# Minibinder design against a bulb-type lectin domain-containing protein from Bacillales

Target sequence: MKKFIASMGVLGLLMSFSATSSFAAAGEDHLDYGQSLQKGQHLVSQNGLYSLEMQYDGNLVLYGRGTHLWDTHTGGNTRVMGVMFSNRLFLPGDNGYSQWTSDNWNGESGNLLKLQDDGNLVIYVNSFTYYRVVWDTGTNLR

Starting binder, 66 residues: MSKEEKLALVTILEIAVSIFFFILKKQISKLPKSKRKDDAQANALWYENQARAGLQEIREKIEAEQ

In silico complex, binder last:
Amino acid sequence: MKKFIASMGVLGLLMSFSATSSFAAAGEDHLDYGQSLQKGQHLVSQNGLYSLEMQYDGNLVLYGRGTHLWDTHTGGNTRVMGVMFSNRLFLPGDNGYSQWTSDNWNGESGNLLKLQDDGNLVIYVNSFTYYRVVWDTGTNLR
Amino acid sequence: MSKEEKLALVTILEIAVSIFFFILKKQISKLPKSKRKDDAQANALWYENQARAGLQEIREKIEAEQ
């Protein structure tokens, strides 16, 4: 236990160096498995009208044409480090605990997060025979 | 430390990160399927990615030394 905790301390130091280097997903319209956004980065839909903002205050916010559409209600949560997609959409905390995780329908894992031109933010799974939604914000064109 | 000694230390740390996260992921894989397991897997992936990115940034700075 104590050696594991000490090892986490070393990893925490290394993470402070890496906070500024992740640009692989920023400015895209999607996150693939293991892709992330740092605070201050965003996704943008192909049509340019919608953005998903990983804000410095710890809130993850979906905007459409300058209006607030949806958020994680994590504004002011100083533990939030960023956002990542894995099986779910996930806000890692600086304490090793999730600060928010998407509650996927029927507990199903996804493999793609997409910010669509209709304003919906969607988690998809591509199964052997079909392509299916497992979570969304429900913010498509209303 | 010489440039080569610094790069060797970075390589040692990269190996240590790989071993640590291999063991951690193995332990997480034993958990029953749940949102909690998914969170643990995502946390492990997040910290591993951050650690590797940090070491790569350090390596690039060392390689840029005269």

All structures and binding effects described here were computed, and none was measured.

## Trial 1: Phe for Leu45, Ile for Ala51, Val for Ala53

The binder's second helix received phenylalanine in place of Leu45, isoleucine in place of Ala51 and valine in place of Ala53. Its predicted grip on the target was greatly loosened, and no reliable complex emerged. Leu45 had rested against the target's Tyr33 and Met84, while both alanines only grazed the surface. Every swap added bulk, so crowding was a possible cause.

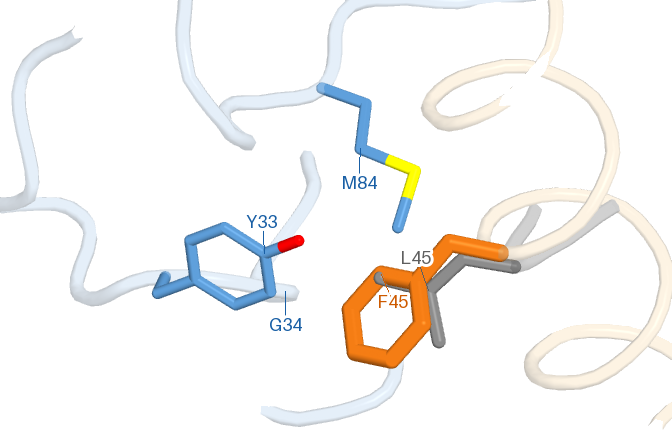
Phenylalanine in place of Leu45 near Tyr33, Gly34 and Met84, with the old side chain gray, the new one orange and target residues blue. Only one of the repeated predictions is pictured each time, with dashes for its possible hydrogen bonds; the discussion ignores those that don't recur across predictions.

## Trial 2: Arg for Phe20, Arg for Asp39, Ala for Gln50

For arginine in place of both Phe20 and Asp39, with alanine in place of Gln50, predicted binding was far lower. The binder could not be placed with confidence. Phe20, in the first helix, had covered the target's Leu11, and Asp39, in the second, had hydrogen-bonded to its Thr101; Gln50 had made little contact. Positive charge may have suited neither the greasy patch nor the hydrogen-bonding site.

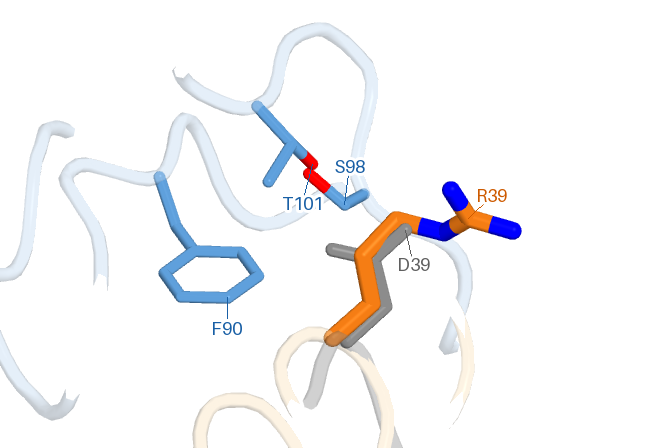
Arginine in place of Asp39, with the target's Phe90, Ser98 and Thr101.

## Trial 3: Arg for Asn43, His for Tyr47

The predicted effect of arginine in place of Asn43 and histidine in place of Tyr47 was a large reduction in binding. In the starting binder, which was still the parent sequence, these second-helix residues gripped a target loop: Asn43 met Phe90 and the Gly96 backbone, while Tyr47 lay on Met81 and hydrogen-bonded to the backbone at Gly93 and Gly96. Arg43 leaned on the target's Gly96 and Tyr97, but the shorter His47 hardly reached the surface. The binder shifted and lost these backbone bonds.

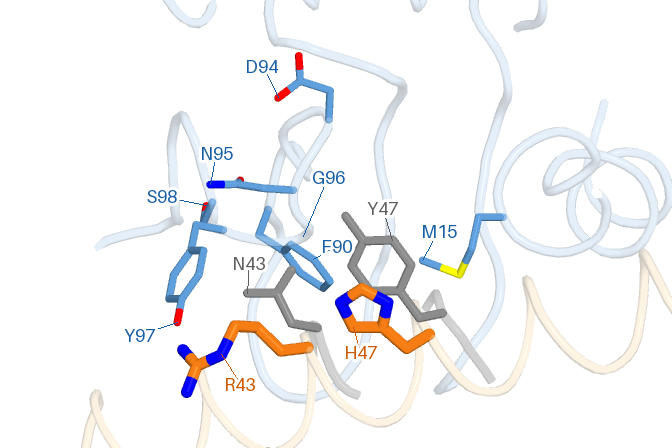
Histidine in place of Tyr47 and arginine in place of Asn43, with the target's Met15, Phe90 and Asp94 through Ser98.

## Trial 4: Trp for Ala42, Phe for Asn43, Ser for Gln50

The variant with tryptophan in place of Ala42, phenylalanine in place of Asn43 and serine in place of Gln50 showed a large loss in computed affinity. No dependable binding geometry was found. Ala42 and Asn43 had both sat against the target's Phe90, where large rings may not have fitted. Phenylalanine also lacked asparagine's hydrogen-bonding side chain.

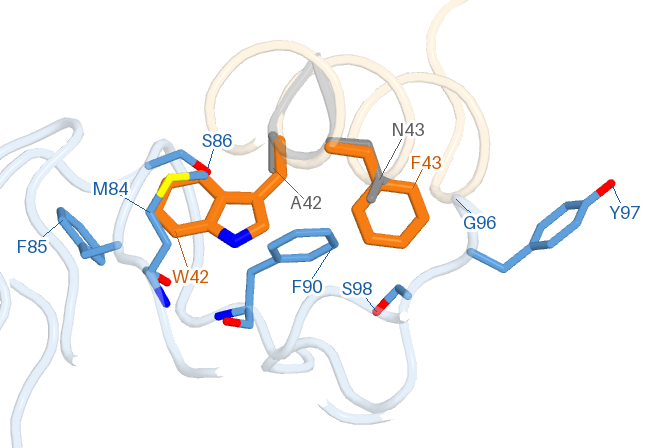
Tryptophan in place of Ala42 and phenylalanine in place of Asn43, overlaid on the parent's pose near the target's Met84, Phe90 and Gly96.

## Trial 5: Arg for Asn43, Val for Ala53

When arginine in place of Asn43 was combined with valine in place of Ala53, contact with the target was expected to weaken sharply. The complex was too uncertain to interpret. Arginine may have been a poor substitute for the compact amide that bonded to the target's Gly96, though valine could also have contributed.

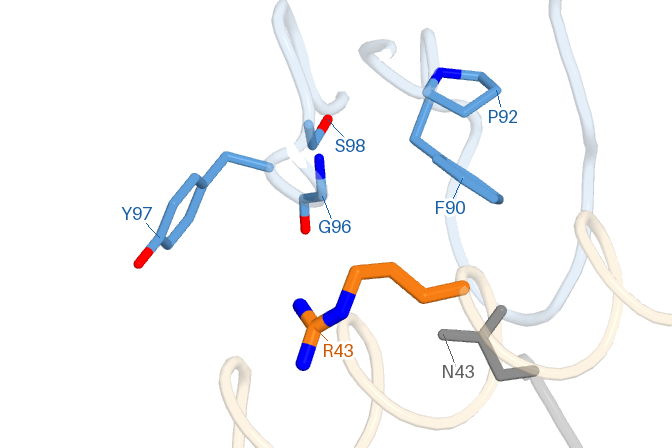
Arginine in place of Asn43, with the target's Phe90, Pro92, Gly96, Tyr97 and Ser98.

## Trial 6: Val for Leu24, Gly for Ala42

Versus the parent sequence, valine in place of Leu24 with glycine in place of Ala42 was predicted to bind better. Val24, in the first helix, gave up leucine's contact with the target's Phe4. Gly42 only brushed the target's Phe90, and Asn43 came off that ring as the binder shifted. These losses did not explain the gain, though smaller side chains may have let the helices settle differently. Both swaps entered the parent sequence.

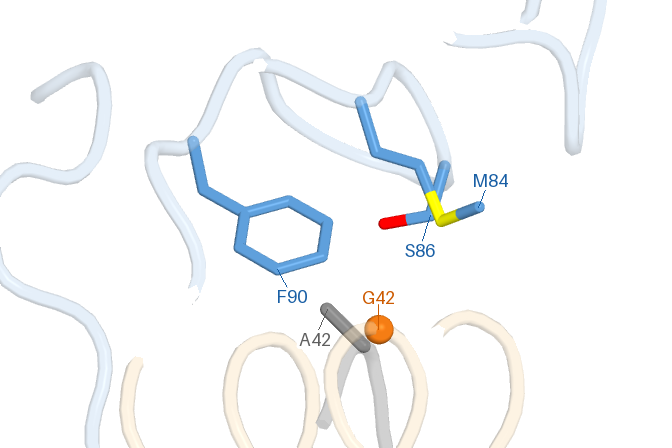
Glycine in place of Ala42, with the target's Met84, Ser86 and Phe90.

## Trial 7: Arg for Asp38, Leu for Gly42

The second helix was altered by arginine in place of Asp38 and leucine in place of Gly42. The modelled grip became much looser. Asp38 had formed a salt bridge with the target's Arg88 and a hydrogen bond with its Asn87. The binder now docked differently, with Arg38 holding no lasting contact and Leu42 skimming the target's Met81. Charge repulsion and added bulk were both plausible causes.

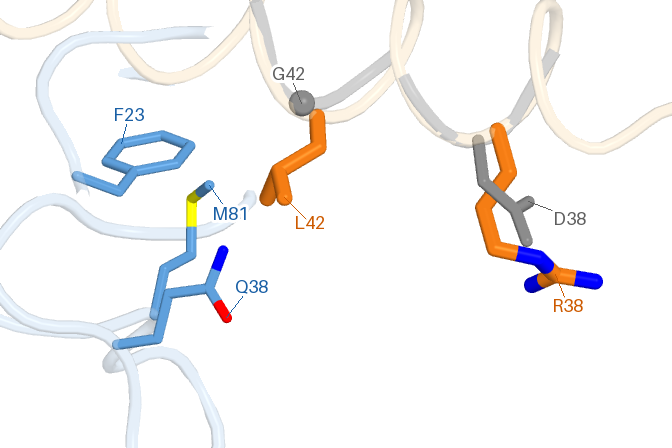
Arginine in place of Asp38 and leucine in place of Gly42, with the old binder overlaid on the new pose and the target's Phe23, Gln38 and Met81 drawn.

## Trial 8: Trp for Phe21, Leu for Lys35, Arg for Gln41

For tryptophan in place of Phe21, leucine in place of Lys35 and arginine in place of Gln41, computed binding was much lower. Trp21 reached the target's Met8, Leu35 retained lysine's contacts with Arg88 and Thr101, and Arg41 kept the bond to Asn87 while adding Tyr33. The binder's Asp38 lost hold of Asn87, but the contacts gave little else to explain so large a drop.

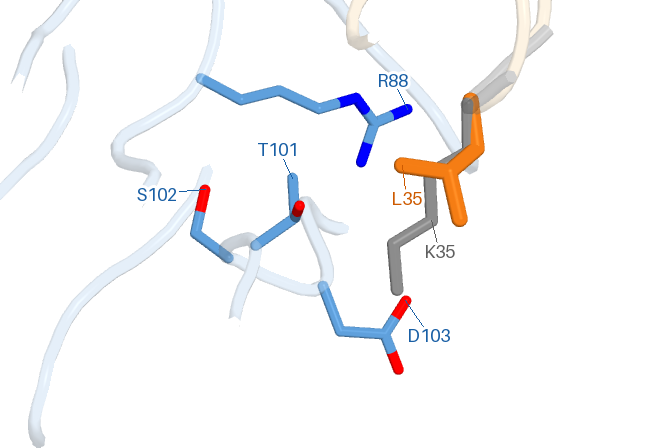
Leucine in place of Lys35, with the target's Arg88, Thr101, Ser102 and Asp103.

## Trial 9: Arg for Asn43, His for Tyr47

The effect of arginine in place of Asn43 and histidine in place of Tyr47, now judged against the parent sequence from trial 6, was a steep reduction in predicted binding. Arg43 met the target's Gly96 and His47 its Met15, but tyrosine's contacts with Met81 and the Gly93 backbone disappeared. As in trial 3, the binder moved and Asp39 let go of the target's Thr101.

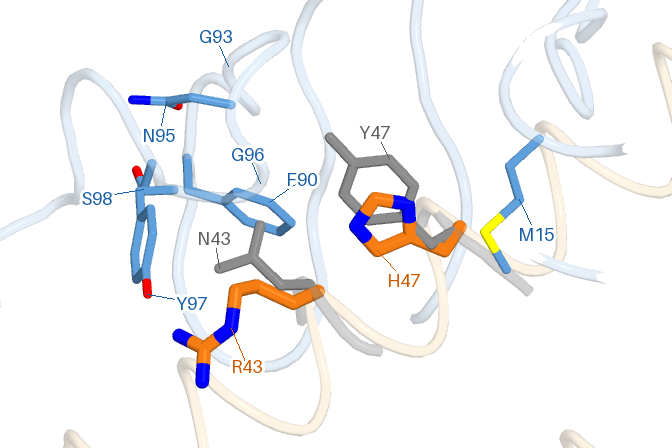
Histidine in place of Tyr47 and arginine in place of Asn43, with the target's Met15, Phe90, Gly93 and Gly96.

## Trial 10: Glu for Asp39, Asp for Gly42, Pro for Glu57

The variant with glutamate in place of Asp39, aspartate in place of Gly42 and proline in place of Glu57 showed a gain in predicted affinity. Where glycine had offered little, Asp42 formed a salt bridge with the target's Arg88, hydrogen-bonded to Ser86 and lay against Phe90. The longer Glu39 left the target's Thr101 for Tyr97 and the Ser98 backbone, while Pro57 merely grazed Thr20.

In the shifted pose, Asn43 gained the target's Gly96, Tyr97 and Ser98, although Lys35 lost its contacts. The new polar network probably helped, but no swap was tested alone. All three were carried into the parent sequence.

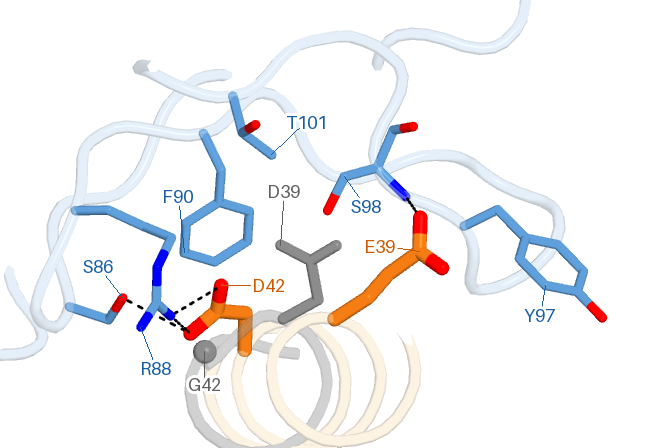
Aspartate in place of Gly42 and glutamate in place of Asp39, with the target's Ser86, Arg88, Phe90, Tyr97, Ser98 and Thr101.

## Trial 11: His for Tyr47, Ala for Gly54

With histidine in place of Tyr47 and alanine in place of Gly54, binding was expected to weaken. His47 preserved the contacts with the target's Met81 and Gly93 backbone but lost Met15, suggesting that tyrosine's larger ring was useful. Further along the helix, Ala54 lost glycine's faint contact with the target's Leu14 and Phe17.

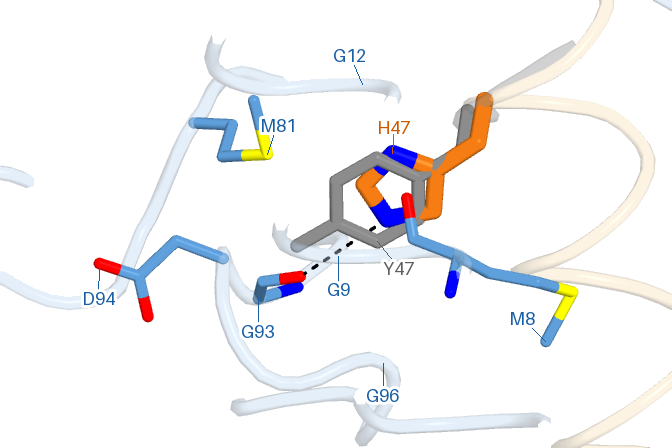
Histidine in place of Tyr47, with target residues including Met81, Gly93, Asp94 and Gly96.

## Trial 12: Val for Ile12, Leu for Ala53

Versus the parent sequence, valine in place of Ile12 with leucine in place of Ala53 bound far worse in the prediction. Position 12, in the first helix, had no stable target contact either way. Leu53 met the target's Phe23, as alanine had, but its bulk may have displaced the binder. Asn49 gained a bond to the target's Ser36, while Glu39 and Asn43 came away from Tyr97.

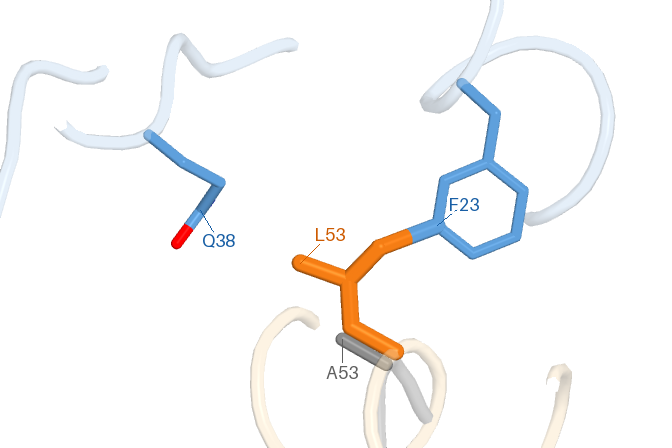
Leucine in place of Ala53 near the target's Phe23 and Gln38, with the old binder overlaid on the new pose.

## Trial 13: Asp for Glu39, Glu for Gln41, Glu for Pro57

The binder was altered by aspartate in place of Glu39 and glutamate in place of both Gln41 and Pro57. Its predicted grip stayed about as it was. Asp39 left the target's Tyr97 and Ser98 and took over Asp38's salt bridge to Arg88, while positions 41 and 57 still made little or no contact. The acids seemed able to share that role. The parent sequence was retained.

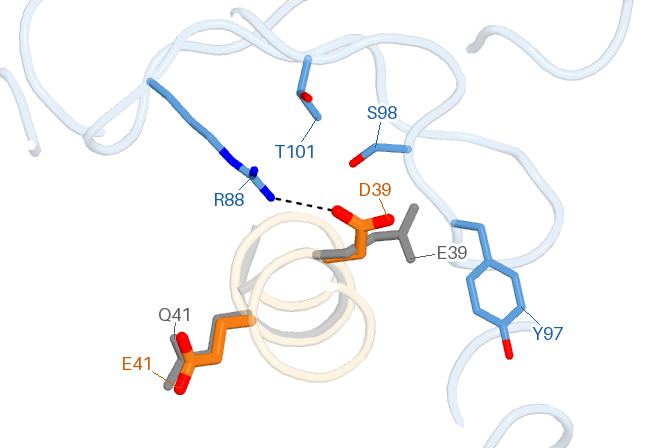
Aspartate in place of Glu39 and glutamate in place of Gln41, with the target's Arg88, Tyr97, Ser98 and Thr101.

## Trial 14: Ile for Leu13, Leu for Val17, Ile for Leu45

For isoleucine in place of both Leu13 and Leu45, with leucine in place of Val17, modelled binding was lower. The first helix lost its contact from position 13 to the target's Val10 and its light touch from position 17 on Leu11. Ile45 kept the target's Tyr33 and Met84 but missed Ser86, and Glu39 lost Tyr97 and its Ser98 bond. Side-chain shape apparently mattered even with hydrophobicity conserved.

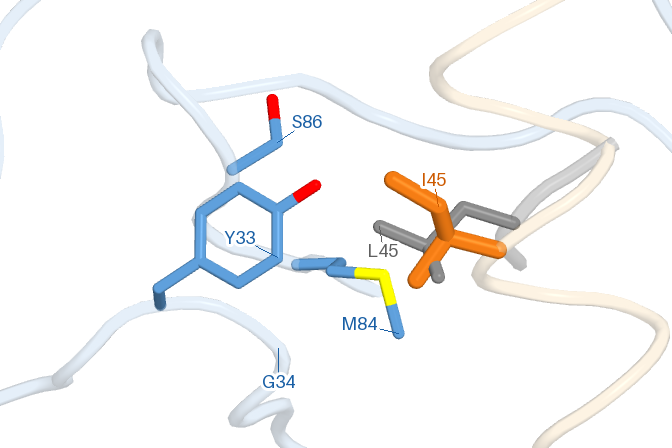
Isoleucine in place of Leu45, with the target's Tyr33, Gly34, Met84 and Ser86.

## Trial 15: Leu for Trp46, Trp for Leu55

The computed effect of leucine in place of Trp46 and tryptophan in place of Leu55 was a severe reduction in binding, with no credible complex. Trp46, midway along the second helix, had spanned the target's Ser36, Met81, Met84 and Pro92, a surface probably too broad for leucine. Trp55 may also have crowded the target's Leu14, where leucine had fitted.

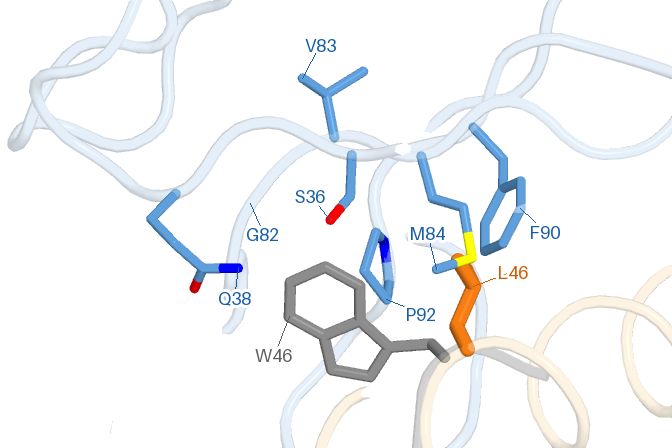
Leucine in place of Trp46, overlaid on the parent's pose near the target's Ser36, Met84, Phe90 and Pro92.

## Trial 16: His for Ala16, Met for Arg52

The variant with histidine in place of Ala16 and methionine in place of Arg52 showed a large loss in predicted affinity. Neither original residue had held the target, and Met52 even added contact with its Phe23. Yet Glu39 and Asn43 lost the target's Tyr97, and Glu39 its Ser98 bond. The swapped residues' own contacts did not explain this.

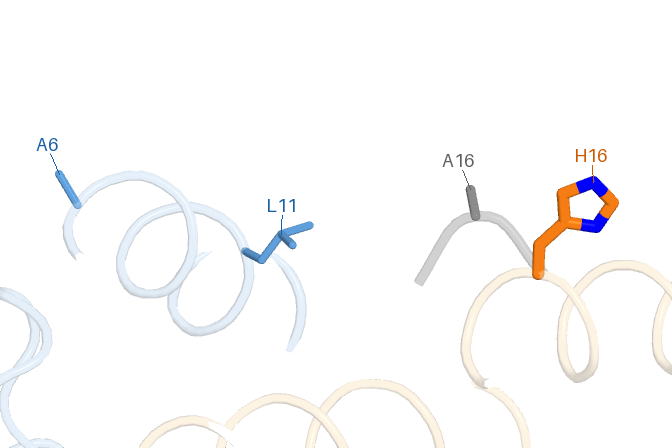
Histidine in place of Ala16, with the target's Ala6 and Leu11.

## Trial 17: Asn for Asp42, Phe for Trp46

When asparagine in place of Asp42 and phenylalanine in place of Trp46 were applied, binding was predicted to weaken greatly. Neutral Asn42 lost the salt bridge to the target's Arg88 and the hydrogen bond to Ser86. Phe46 still covered the target's Met81, Met84 and Pro92 but not Ser36. The binder shifted, and new first-helix contacts with the target's Met8 and Leu11 apparently could not compensate.

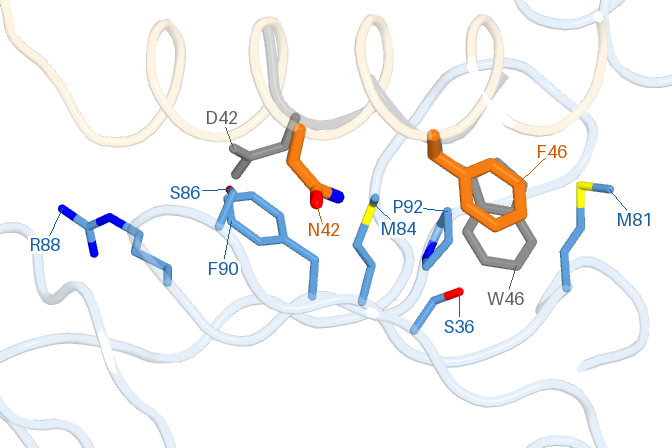
Phenylalanine in place of Trp46 and asparagine in place of Asp42, with the target's Ser36, Met81, Met84, Ser86, Arg88, Phe90 and Pro92.

## Trial 18: Lys for Trp46, Val for Tyr47

Versus the parent sequence, lysine in place of Trp46 with valine in place of Tyr47 was computed to bind far worse. No trustworthy pose remained. The swaps removed the rings covering the target's Met15, Met81, Met84 and Pro92. Lysine presumably brought charge to a greasy surface, and valine had no hydroxyl to offer the target's Gly93 backbone.

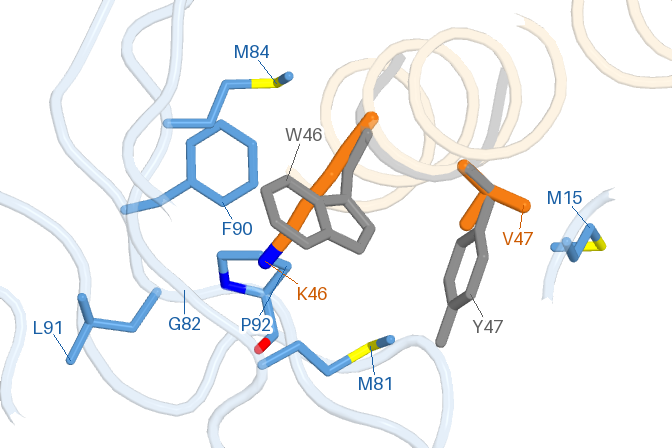
Lysine in place of Trp46 and valine in place of Tyr47, overlaid on the parent's pose near the target's Met15, Met81, Met84 and Pro92.

## Trial 19: Asp for Glu5, Tyr for Asn49, Met for Leu55

The binder was altered by aspartate in place of Glu5, tyrosine in place of Asn49 and methionine in place of Leu55. Its modelled grip was greatly loosened. Position 5 stayed clear of the target. Tyr49 kept the target's Phe23 and Met84 and added Ser36, but forfeited asparagine's hydrogen bond to the Gly34 backbone. Met55 lost the target's Leu14, and the shifted binder pulled Glu39 and Asn43 off Tyr97.

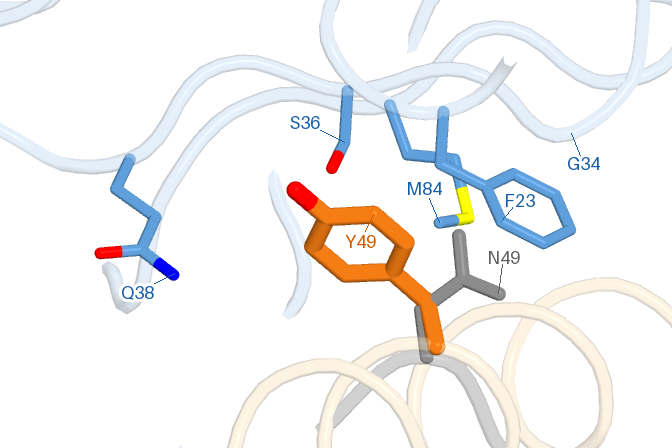
Tyrosine in place of Asn49 near the target's Phe23, Gly34, Ser36 and Met84, with the old binder overlaid on the new pose.

## The resulting design

The best design came from trial 10. It carried valine in place of Leu24, glutamate in place of Asp39, aspartate in place of Ala42 and proline in place of Glu57. It was predicted to bind better than the starting binder, with a confidently modelled interface.

Final sequence: MSKEEKLALVTILEIAVSIFFFIVKKQISKLPKSKRKDEAQDNALWYENQARAGLQPIREKIEAEQ

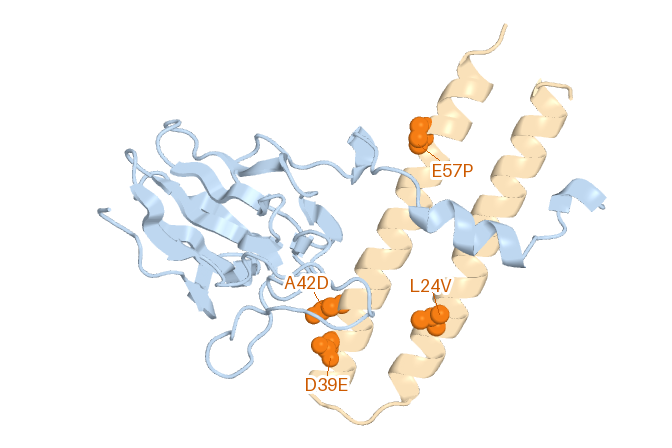
The whole final complex, with the target pale blue, the binder pale orange and side chains that differ from the start as orange spheres.

## What the target wants

Because swaps were always tested in groups, preferences at single positions are inferences. The predictions favored an interface carried by the binder's second helix, with large aromatics at its center: Trp46 over the target's Met81, Met84 and Pro92, and Tyr47 against Met15, Met81 and the Gly93 backbone. Leucine suited position 45, beside the target's Tyr33 and Met84.

Around this core they favored acids at 38 and 42 facing the target's Arg88, with either glutamate or aspartate at 39. Asparagines at 43 and 49 supplied hydrogen bonds to the target's Ser98 and Gly34, and a small Ala53 fitted against its Phe23. Leu13, Phe20 and Leu55 covered the target's helical patch of Val10, Leu11 and Leu14.

The predictions disfavored variants with arginine at 38, 39 or 43, bulky hydrophobic residues at 42, smaller side chains at 46 or 47, or larger ones at 49 or 53. New contacts elsewhere repeatedly failed to help when the hold on the target's loop at Tyr97 and Ser98 slipped.